Designing an antibody Fv against a halobacterial PRC-barrel protein

Our target is a PRC-barrel domain protein from Halobacteria, or possibly just one domain of it. The site we are looking at spans strands and loops, and it is rich in acidic side chains.

Here is the target: MPRDFMAEDRGKDVLTADGNMVGTIEDIKGSNAHVKPESSLNQSIRSKLGWTSDSEDVYELNHSEVSQISDDEVHIKRNP

And here is the starting antibody Fv: VH: EVTLKESGPALVKPTQTLTLTCTFSGFSLTEPFVYAGWIRQPPGKALEWLANIYLIDNKRYNPSLKNRLTISKDTSKNQVVLTMTNMDPVDTATYYCARIYTGRMDVWGQGTMVTVSS VL: DIQMTQSPSSLSASVGDRVTITCLASEDIYKQLAWYQQKPGKAPKLLIYAAKNLQSGVPSRFSGSGSGTDYTLTISSLQPEDFATYYCQQKLGGLRTFGGGTKVEIK

The two are predicted to dock like this:
């Protein structure tokens, strides 16, 4: 299990398991992060991540979805 | 040992399109969490970031230049390609490619000087 | 777009001096900042990543600090091989902006 999210994780790139940059950590709320999707992110990838709401600017990233937190990046387990 | 080498023309005329190729050796662009970028530096001036390319056609461009830039990669050739349209003398610079690994530009090519002149 | 203001643009120093270079970001960049060293005719070399972490192989006399908008590179005791130009780079949100550079010259 990777470590819990910390406030210092804000601003980190979020990458899929195969290395696609899909968003940025905008905020940390308890054990979850709020992720702002990359604005030009492919609609197919957005759909597979569940990031398709027209009214949402940010999406929740549960710690259970995270494979690694490094100094620069958050890696998630999924390959959309 | 990872090395990168830029290749392309040393001289380009105004309005032409510049095409630069970066060839990776000693490392594969298919490795996870590896991506590439392009940076330029006019003589005696600061570094300027141009573009990044991630896996599966995910790209980022310098907003001031994005309508002139295209980045692509061919993993079978271990190459990344940058094109820049409508070249102008102010675009005269050394052009670098770099490996980005875990968010860091940790390996750079030696750079290639491109002069834009009539 | 995030602007990076680096200062000073140049400085003269002697071997053994403590050198301090600053970068100011136009908004909070959450320590998503790196420092690079460039010698004449050479490609840049990564020194510091994530504001404070030393890249492998970089001497411990280099250190980075800062948060929010204000960041600093320090060379605790300048050596002959440290005369170079230094650049900061922010990378928030997948876009990258270099500072204007600081040329460190021999006095």
């Amino acid at each position: 299990m990777p470590r819990d999210f910390m406030a210092e994780d804000r601003g980190k790139d979020v990458l899929t398991a195969d290395g696609n940059m899909v968003g940025t950590i905008e905020d940390i709320k308890g054990s979850n992060a709020h992720v702002k999707p990359e604005s030009s992110l492919n609609q197919s990838i957005r759909s597979k991540l569940g990031w398709t709401s027209d009214s949402e600017d940010v999406y929740e990233l549960n710690h259970s979805e995270v494979s690694q937190i490094s100094d620069d990046e958050v890696h998630i387990k999924r390959n959309p | 040992e990872v090395t990168l080498k830029e290749s392309g023309p040393a001289l380009v005329k105004p309005t032409q399109t510049l095409t630069l190729t970066c060839t990776f050796s000693g490392f594969s662009l298919t490795e996870p969490f590896v991506y590439a970028g392009w940076i330029r530096q006019p003589p005696g001036k600061a570094l300027e970031w141009l573009a990044n390319i991630y896996l599966i056609d995910n790209k980022r461009y310098n907003p001031s230049l994005k309508n002139r830039l295209t980045i692509s990669k061919d993993t079978s050739k271990n190459q990344v390609v940058l094109t820049m349209t409508n070249m102008d003398p102010v675009d005269t610079a050394t052009y670098y490619c770099a490996r980005i690994y875990t968010g860091r530009m940790d390996v750079w090519g030696q750079g290639t000087m491109v002069t834009v002149s009539s | 777009d995030i602007q990076m203001t680096q200062s000073p643009s140049s400085l003269s120093a002697s071997v053994g001096d403590r050198v301090t270079i600053t970068c100011l970001a136009s908004e909070d960049i959450y320590k998503q900042l790196a420092w690079y060293q460039q010698k004449p005719g050479k490609a840049p070399k990564l020194l510091i990543y994530a504001a404070k972490n030393l890249q492998s192989g970089v001497p411990s006399r280099f250190s980075g600090s800062g948060s929010g908008t204000d960041y600093t590179l320090t060379i605790s005791s300048l050596q002959p091989e440290d005369f170079a130009t230094y650049y900061c780079q922010q990378k928030l949100g997948g876009l990258r902006t270099f500072g204007g550079g600081t040329k460190v010259e021999i006095k």

Every structure and every effect on binding described here comes from computation, not experiment. Binder residues carry HC or LC for the heavy or light chain, and unlabelled residues are the target's. Numbering is sequential along each chain, with no antibody scheme applied. Each variant is made from, and compared with, the best design so far, which we call the working design.

1. Should HC R60G + HC T102S be made, predicted recognition of the target deteriorates. HC R60, in CDR-H2, forms a salt bridge with E38 and a hydrogen bond to the M21 backbone, and glycine keeps neither. HC 102, in CDR-H3, only grazes D72 and E73 either way. The lost arginine looks the likelier cause, although the edits come together.

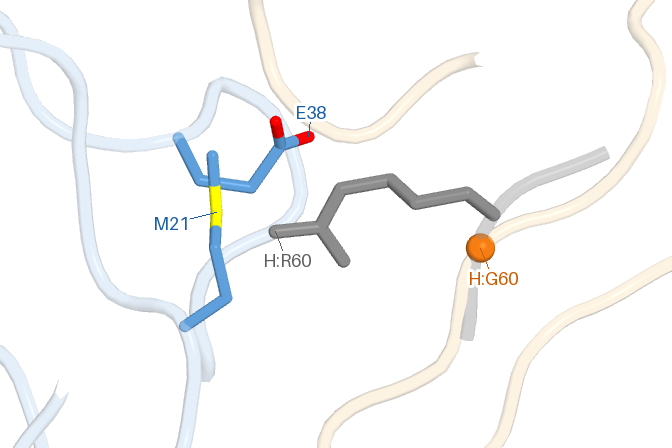
HC R60G beside M21 and E38, with the old side chain gray, the new one orange and target residues blue. These views use one predicted model apiece and draw its polar contacts as dashes; the description keeps to bonds found in a majority of the models.

2. Variant HC F33G is predicted to be strongly affinity-lowering. In the starting design, this CDR-H1 ring lies against L15, A17, G19 and H75. Without it, the complex cannot be modelled reliably, which suggests that this design leans on that broad patch of packing.

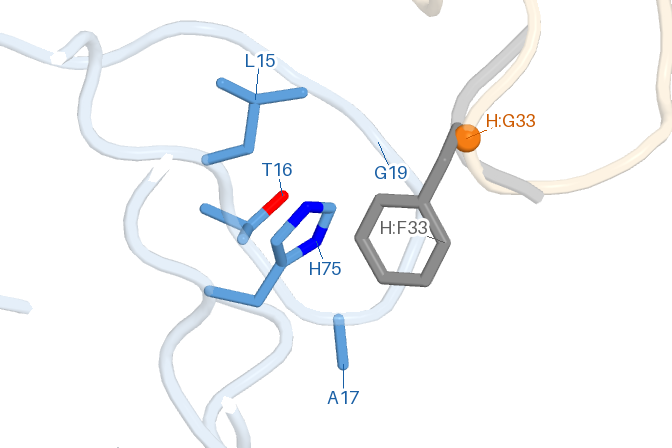
HC F33G, with target residues L15, A17, G19 and H75.

3. The HC R60I + HC T102D variant is a keeper, predicted to bind far better. Isoleucine trades the arginine's polar bonds for packing against M21 and E38. The aspartate gains a hydrogen bond to S70, despite sitting near the like charge of E73, and elsewhere LC K91 gains a salt bridge to D13. We cannot divide the credit here, and both edits enter the working design.

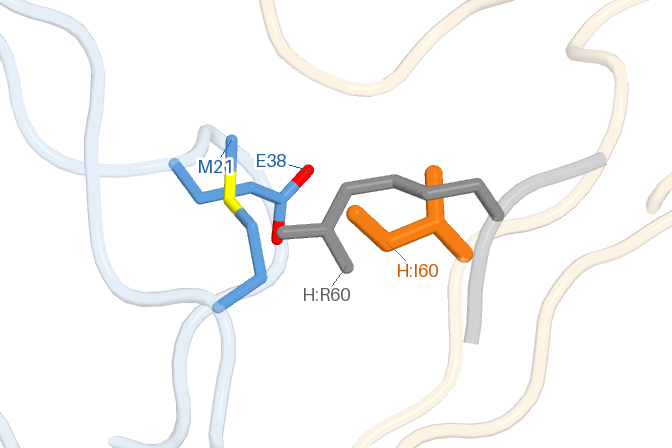
HC R60I, with target residues M21 and E38.

4. Should we make HC D57T + HC I60H, modelled recognition declines. In CDR-H2, HC 57 only brushes N20 before and after. Histidine keeps the packing on M21 and E38 and adds a hydrogen bond to E38, while HC N58 loses its packing on N20. An extra hydrogen bond, then, is no guarantee, and the contacts do not tell us which edit is responsible.

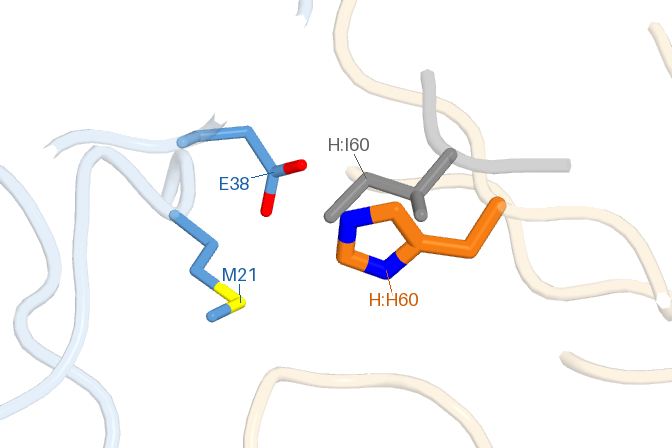
HC I60H, with target residues M21 and E38.

5. Variant LC K91E is computed to be strongly affinity-lowering. This CDR-L3 lysine forms salt bridges with D13 and D72 and a hydrogen bond to the D72 backbone. With glutamate, no dependable bound arrangement emerges, plausibly because a negative charge now faces those aspartates.

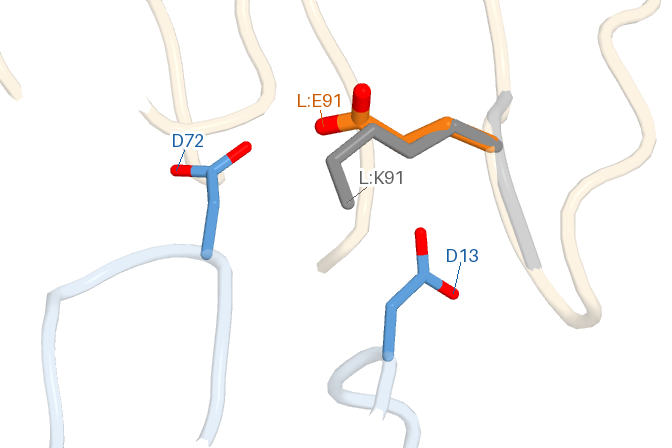
LC K91E laid onto the earlier design's pose, with target residues D13 and D72.

6. The HC F33G variant, now made in the updated working design, brings no real gain or loss in predicted binding. Here the ring packs only on H75, which glycine scarcely reaches. Compare this with variant 2: the same edit probably costs less because the ring is doing less. We keep the phenylalanine.

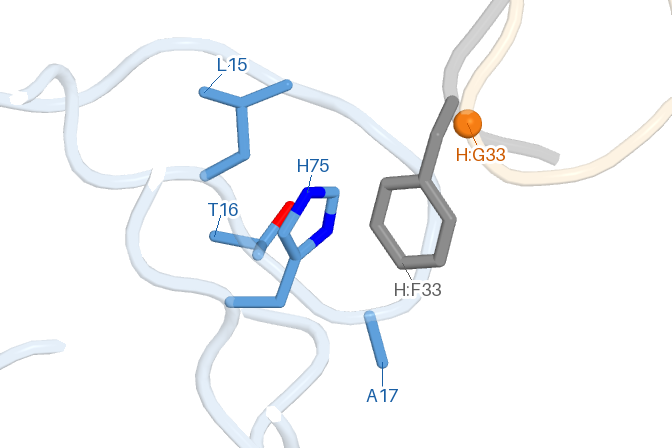
HC F33G, with target residues L15, T16, A17 and H75.

7. Should HC I60R + HC D102S be made, recognition is expected to deteriorate sharply. We remove the isoleucine that rests on M21 and E38 and the aspartate that bonds to S70. The resulting model is too uncertain for us to read new contacts. Since this nearly reverses variant 3, it supports that pair without separating its members.

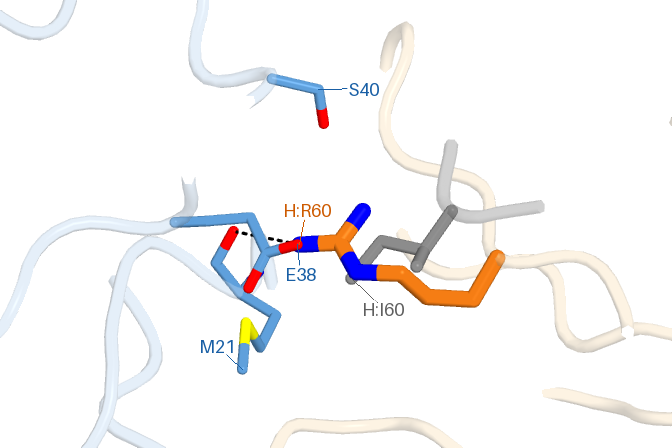
HC I60R, with target residues M21, E38 and S40.

8. Variant LC G94V comes out as strongly affinity-lowering in the prediction. The CDR-L3 glycine makes a backbone hydrogen bond to D13, whereas valine packs on M21. HC I60 loses M21, and LC K91 loses its salt bridge to D13, although LC R96 gains one. A branched side chain seems to upset the fit of its neighbours.

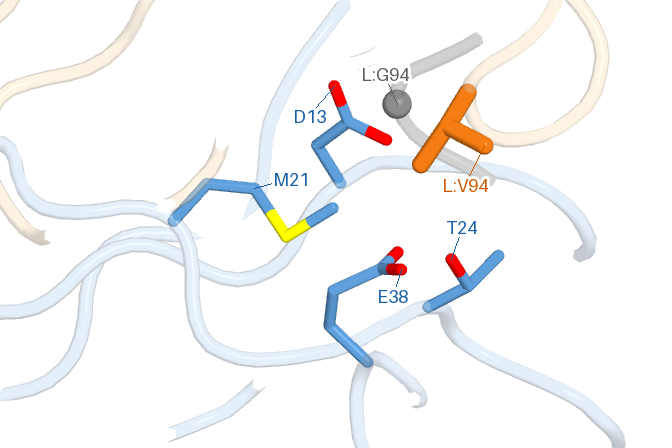
LC G94V, with target residues D13, M21, T24 and E38.

9. The LC A50R variant is one to drop, with weaker predicted binding. The CDR-L2 alanine rests on D71. Arginine reaches the backbones of E8 and D71 but brings its positive charge close to K12, and several contacts vanish elsewhere, including the LC K91 bridge to D13. Repulsion and rearrangement may outweigh the new bonds.

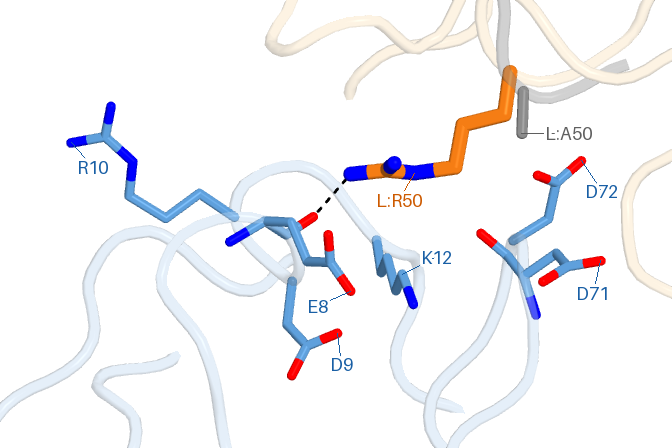
LC A50R, with target residues E8, K12, D71 and D72.

10. Should HC G103E be made, predicted recognition falls steeply. This CDR-H3 glycine bonds to E73 through its backbone. The variant cannot be placed on the target with confidence, and we can suspect both added bulk and a negative charge beside D72 and E73.

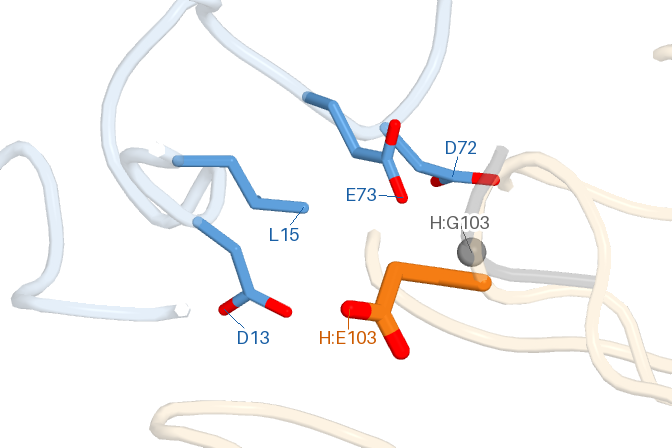
HC G103E, with target residues D13, L15, D72 and E73.

11. Variant HC I56S is predicted to be affinity-enhancing. In CDR-H2, isoleucine simply leans on D18. Serine keeps that contact and adds hydrogen bonds to N20 and the D18 backbone, including a backbone-to-backbone link. A small polar residue apparently lets the loops settle together. Elsewhere, HC F33 gains Q68 and HC D102 bonds to H75, while LC K91 lets go of D13. This edit joins the working design.

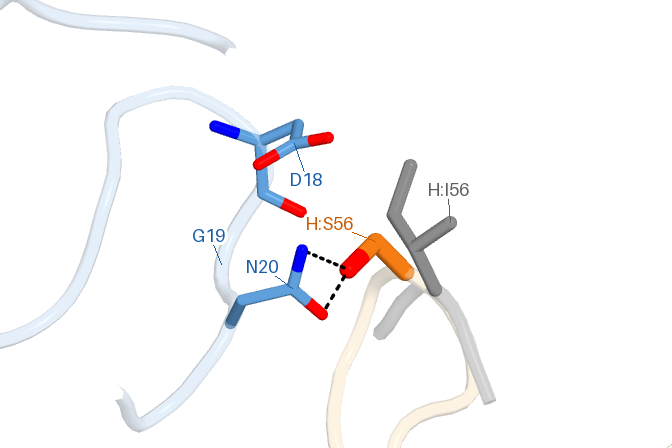
HC I56S, with target residues D18, G19 and N20.

12. The HC S56Y + HC I60R variant is a drop, expected to bind far worse. Tyrosine gives up the serine's hydrogen bonds and hardly meets D18. Arginine recovers its salt bridge with E38 and its bond to the M21 backbone, yet these do not rescue the pair.

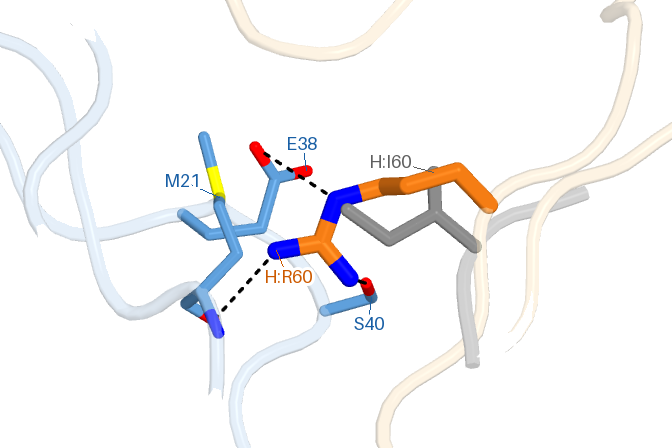
HC I60R, with target residues M21, E38 and S40.

13. Should we make HC Y54L, computed recognition deteriorates. Both side chains pack on M21 from CDR-H2, so the direct contact explains little. Nearby, HC S56 shifts hydrogen bonds toward the G19 and N20 backbones, and HC I60 loses E38. The ring may help hold its neighbours in place.

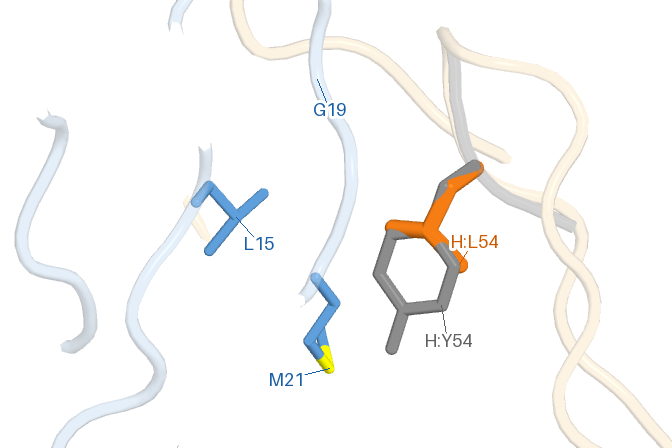
HC Y54L, with target residues L15, G19 and M21.

14. Variant LC A50Y is modelled as affinity-preserving. Tyrosine keeps the contact with D71, adds packing on K12 and bonds to the E8 backbone. So there is room here, and the trouble with arginine may be charge more than size. The extra contacts bring no clear advantage, and alanine stays.

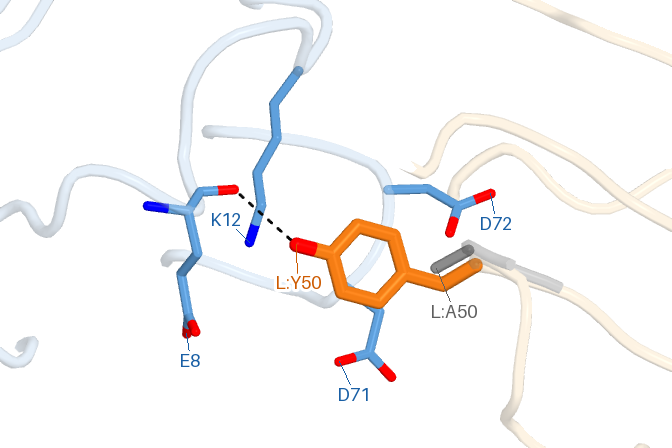
LC A50Y, with target residues E8, K12, D71 and D72.

15. The HC Y54Q + HC S56R variant is one to drop, with much weaker predicted binding. Glutamine still packs on M21 and now bonds to its backbone. Arginine forms a salt bridge with D18 and reaches the P80 backbone. But the serine's hydrogen bonds disappear, as does the bond from HC Y35 to E73. Those losses may dominate, though we cannot assign them to one edit.

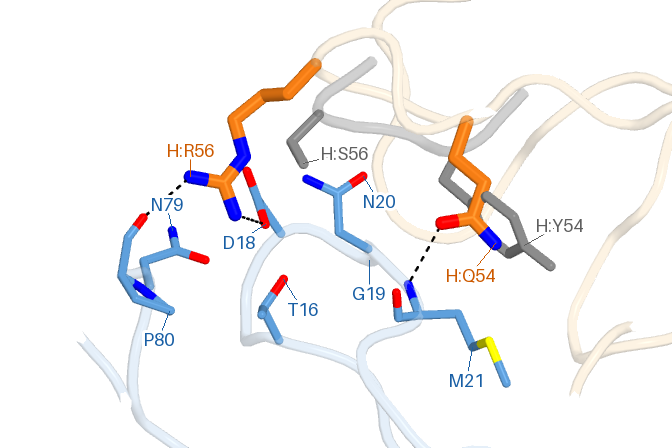
HC Y54Q + HC S56R, with target residues D18, G19, N20, M21 and P80.

16. Should HC G103V be made, modelled recognition deteriorates greatly. Valine retains the backbone bond to E73 and packs on D72 and E73. However, HC D102 loses H75 and approaches the like charge of D72, while HC S56 loses part of its hydrogen bonding. With glutamate and uncharged valine both faring badly, bulk is the likely common problem.

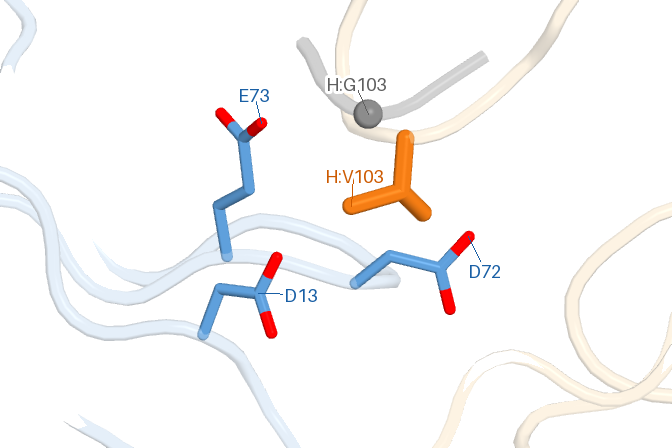
HC G103V, with target residues D13, D72 and E73.

17. Variant HC S56Y is predicted to be affinity-lowering. Tyrosine packs on D18 without the serine's hydrogen bonds, much as the original isoleucine does. The setback is smaller than in variant 12, which suggests that HC I60R adds a cost of its own there.

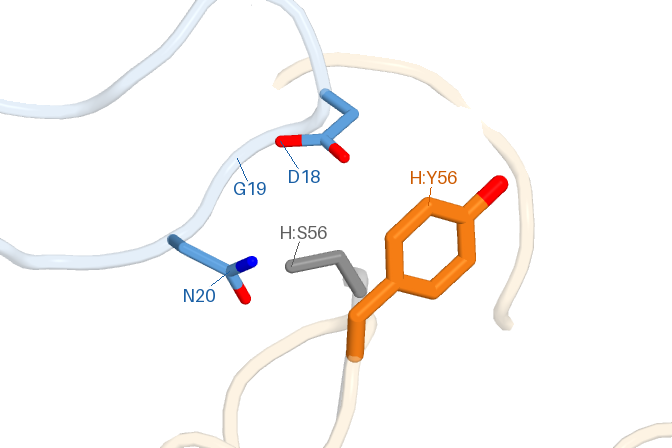
HC S56Y, with target residues D18, G19 and N20.

The best design overall is therefore variant 11, carrying HC I56S + HC R60I + HC T102D. It is predicted to bind far better than the start, and its interface is modelled with confidence.

Here is its sequence: VH: EVTLKESGPALVKPTQTLTLTCTFSGFSLTEPFVYAGWIRQPPGKALEWLANIYLSDNKIYNPSLKNRLTISKDTSKNQVVLTMTNMDPVDTATYYCARIYDGRMDVWGQGTMVTVSS VL: DIQMTQSPSSLSASVGDRVTITCLASEDIYKQLAWYQQKPGKAPKLLIYAAKNLQSGVPSRFSGSGSGTDYTLTISSLQPEDFATYYCQQKLGGLRTFGGGTKVEIK

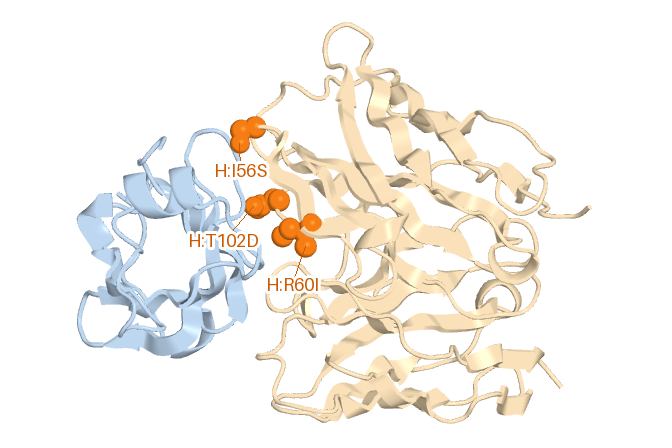
The whole final complex, with the target pale blue, the binder pale orange and the side chains that differ from the start as orange spheres.

So what does this target want? Along the loop from D18 to M21, the predictions favor a small hydrogen-bonding serine at HC 56, tyrosine at HC 54 against M21, and isoleucine at HC 60 against M21 and E38. Across S70 to H75, they favor glycine at HC 103, a positive lysine at LC 91 facing D72, and aspartate at HC 102, though that aspartate is never tested alone. They also favor keeping glycine at LC 94. The ring at HC 33 seems to matter where it packs broadly, and LC 50 accepts alanine or tyrosine.

The predictions argue against bulk at HC 56, HC 103 and LC 94, a negative charge at LC 91, and arginine at LC 50 beside K12. Throughout, they favor new contacts that leave the neighbouring fit largely intact, and even on this acidic site, an added salt bridge is not enough.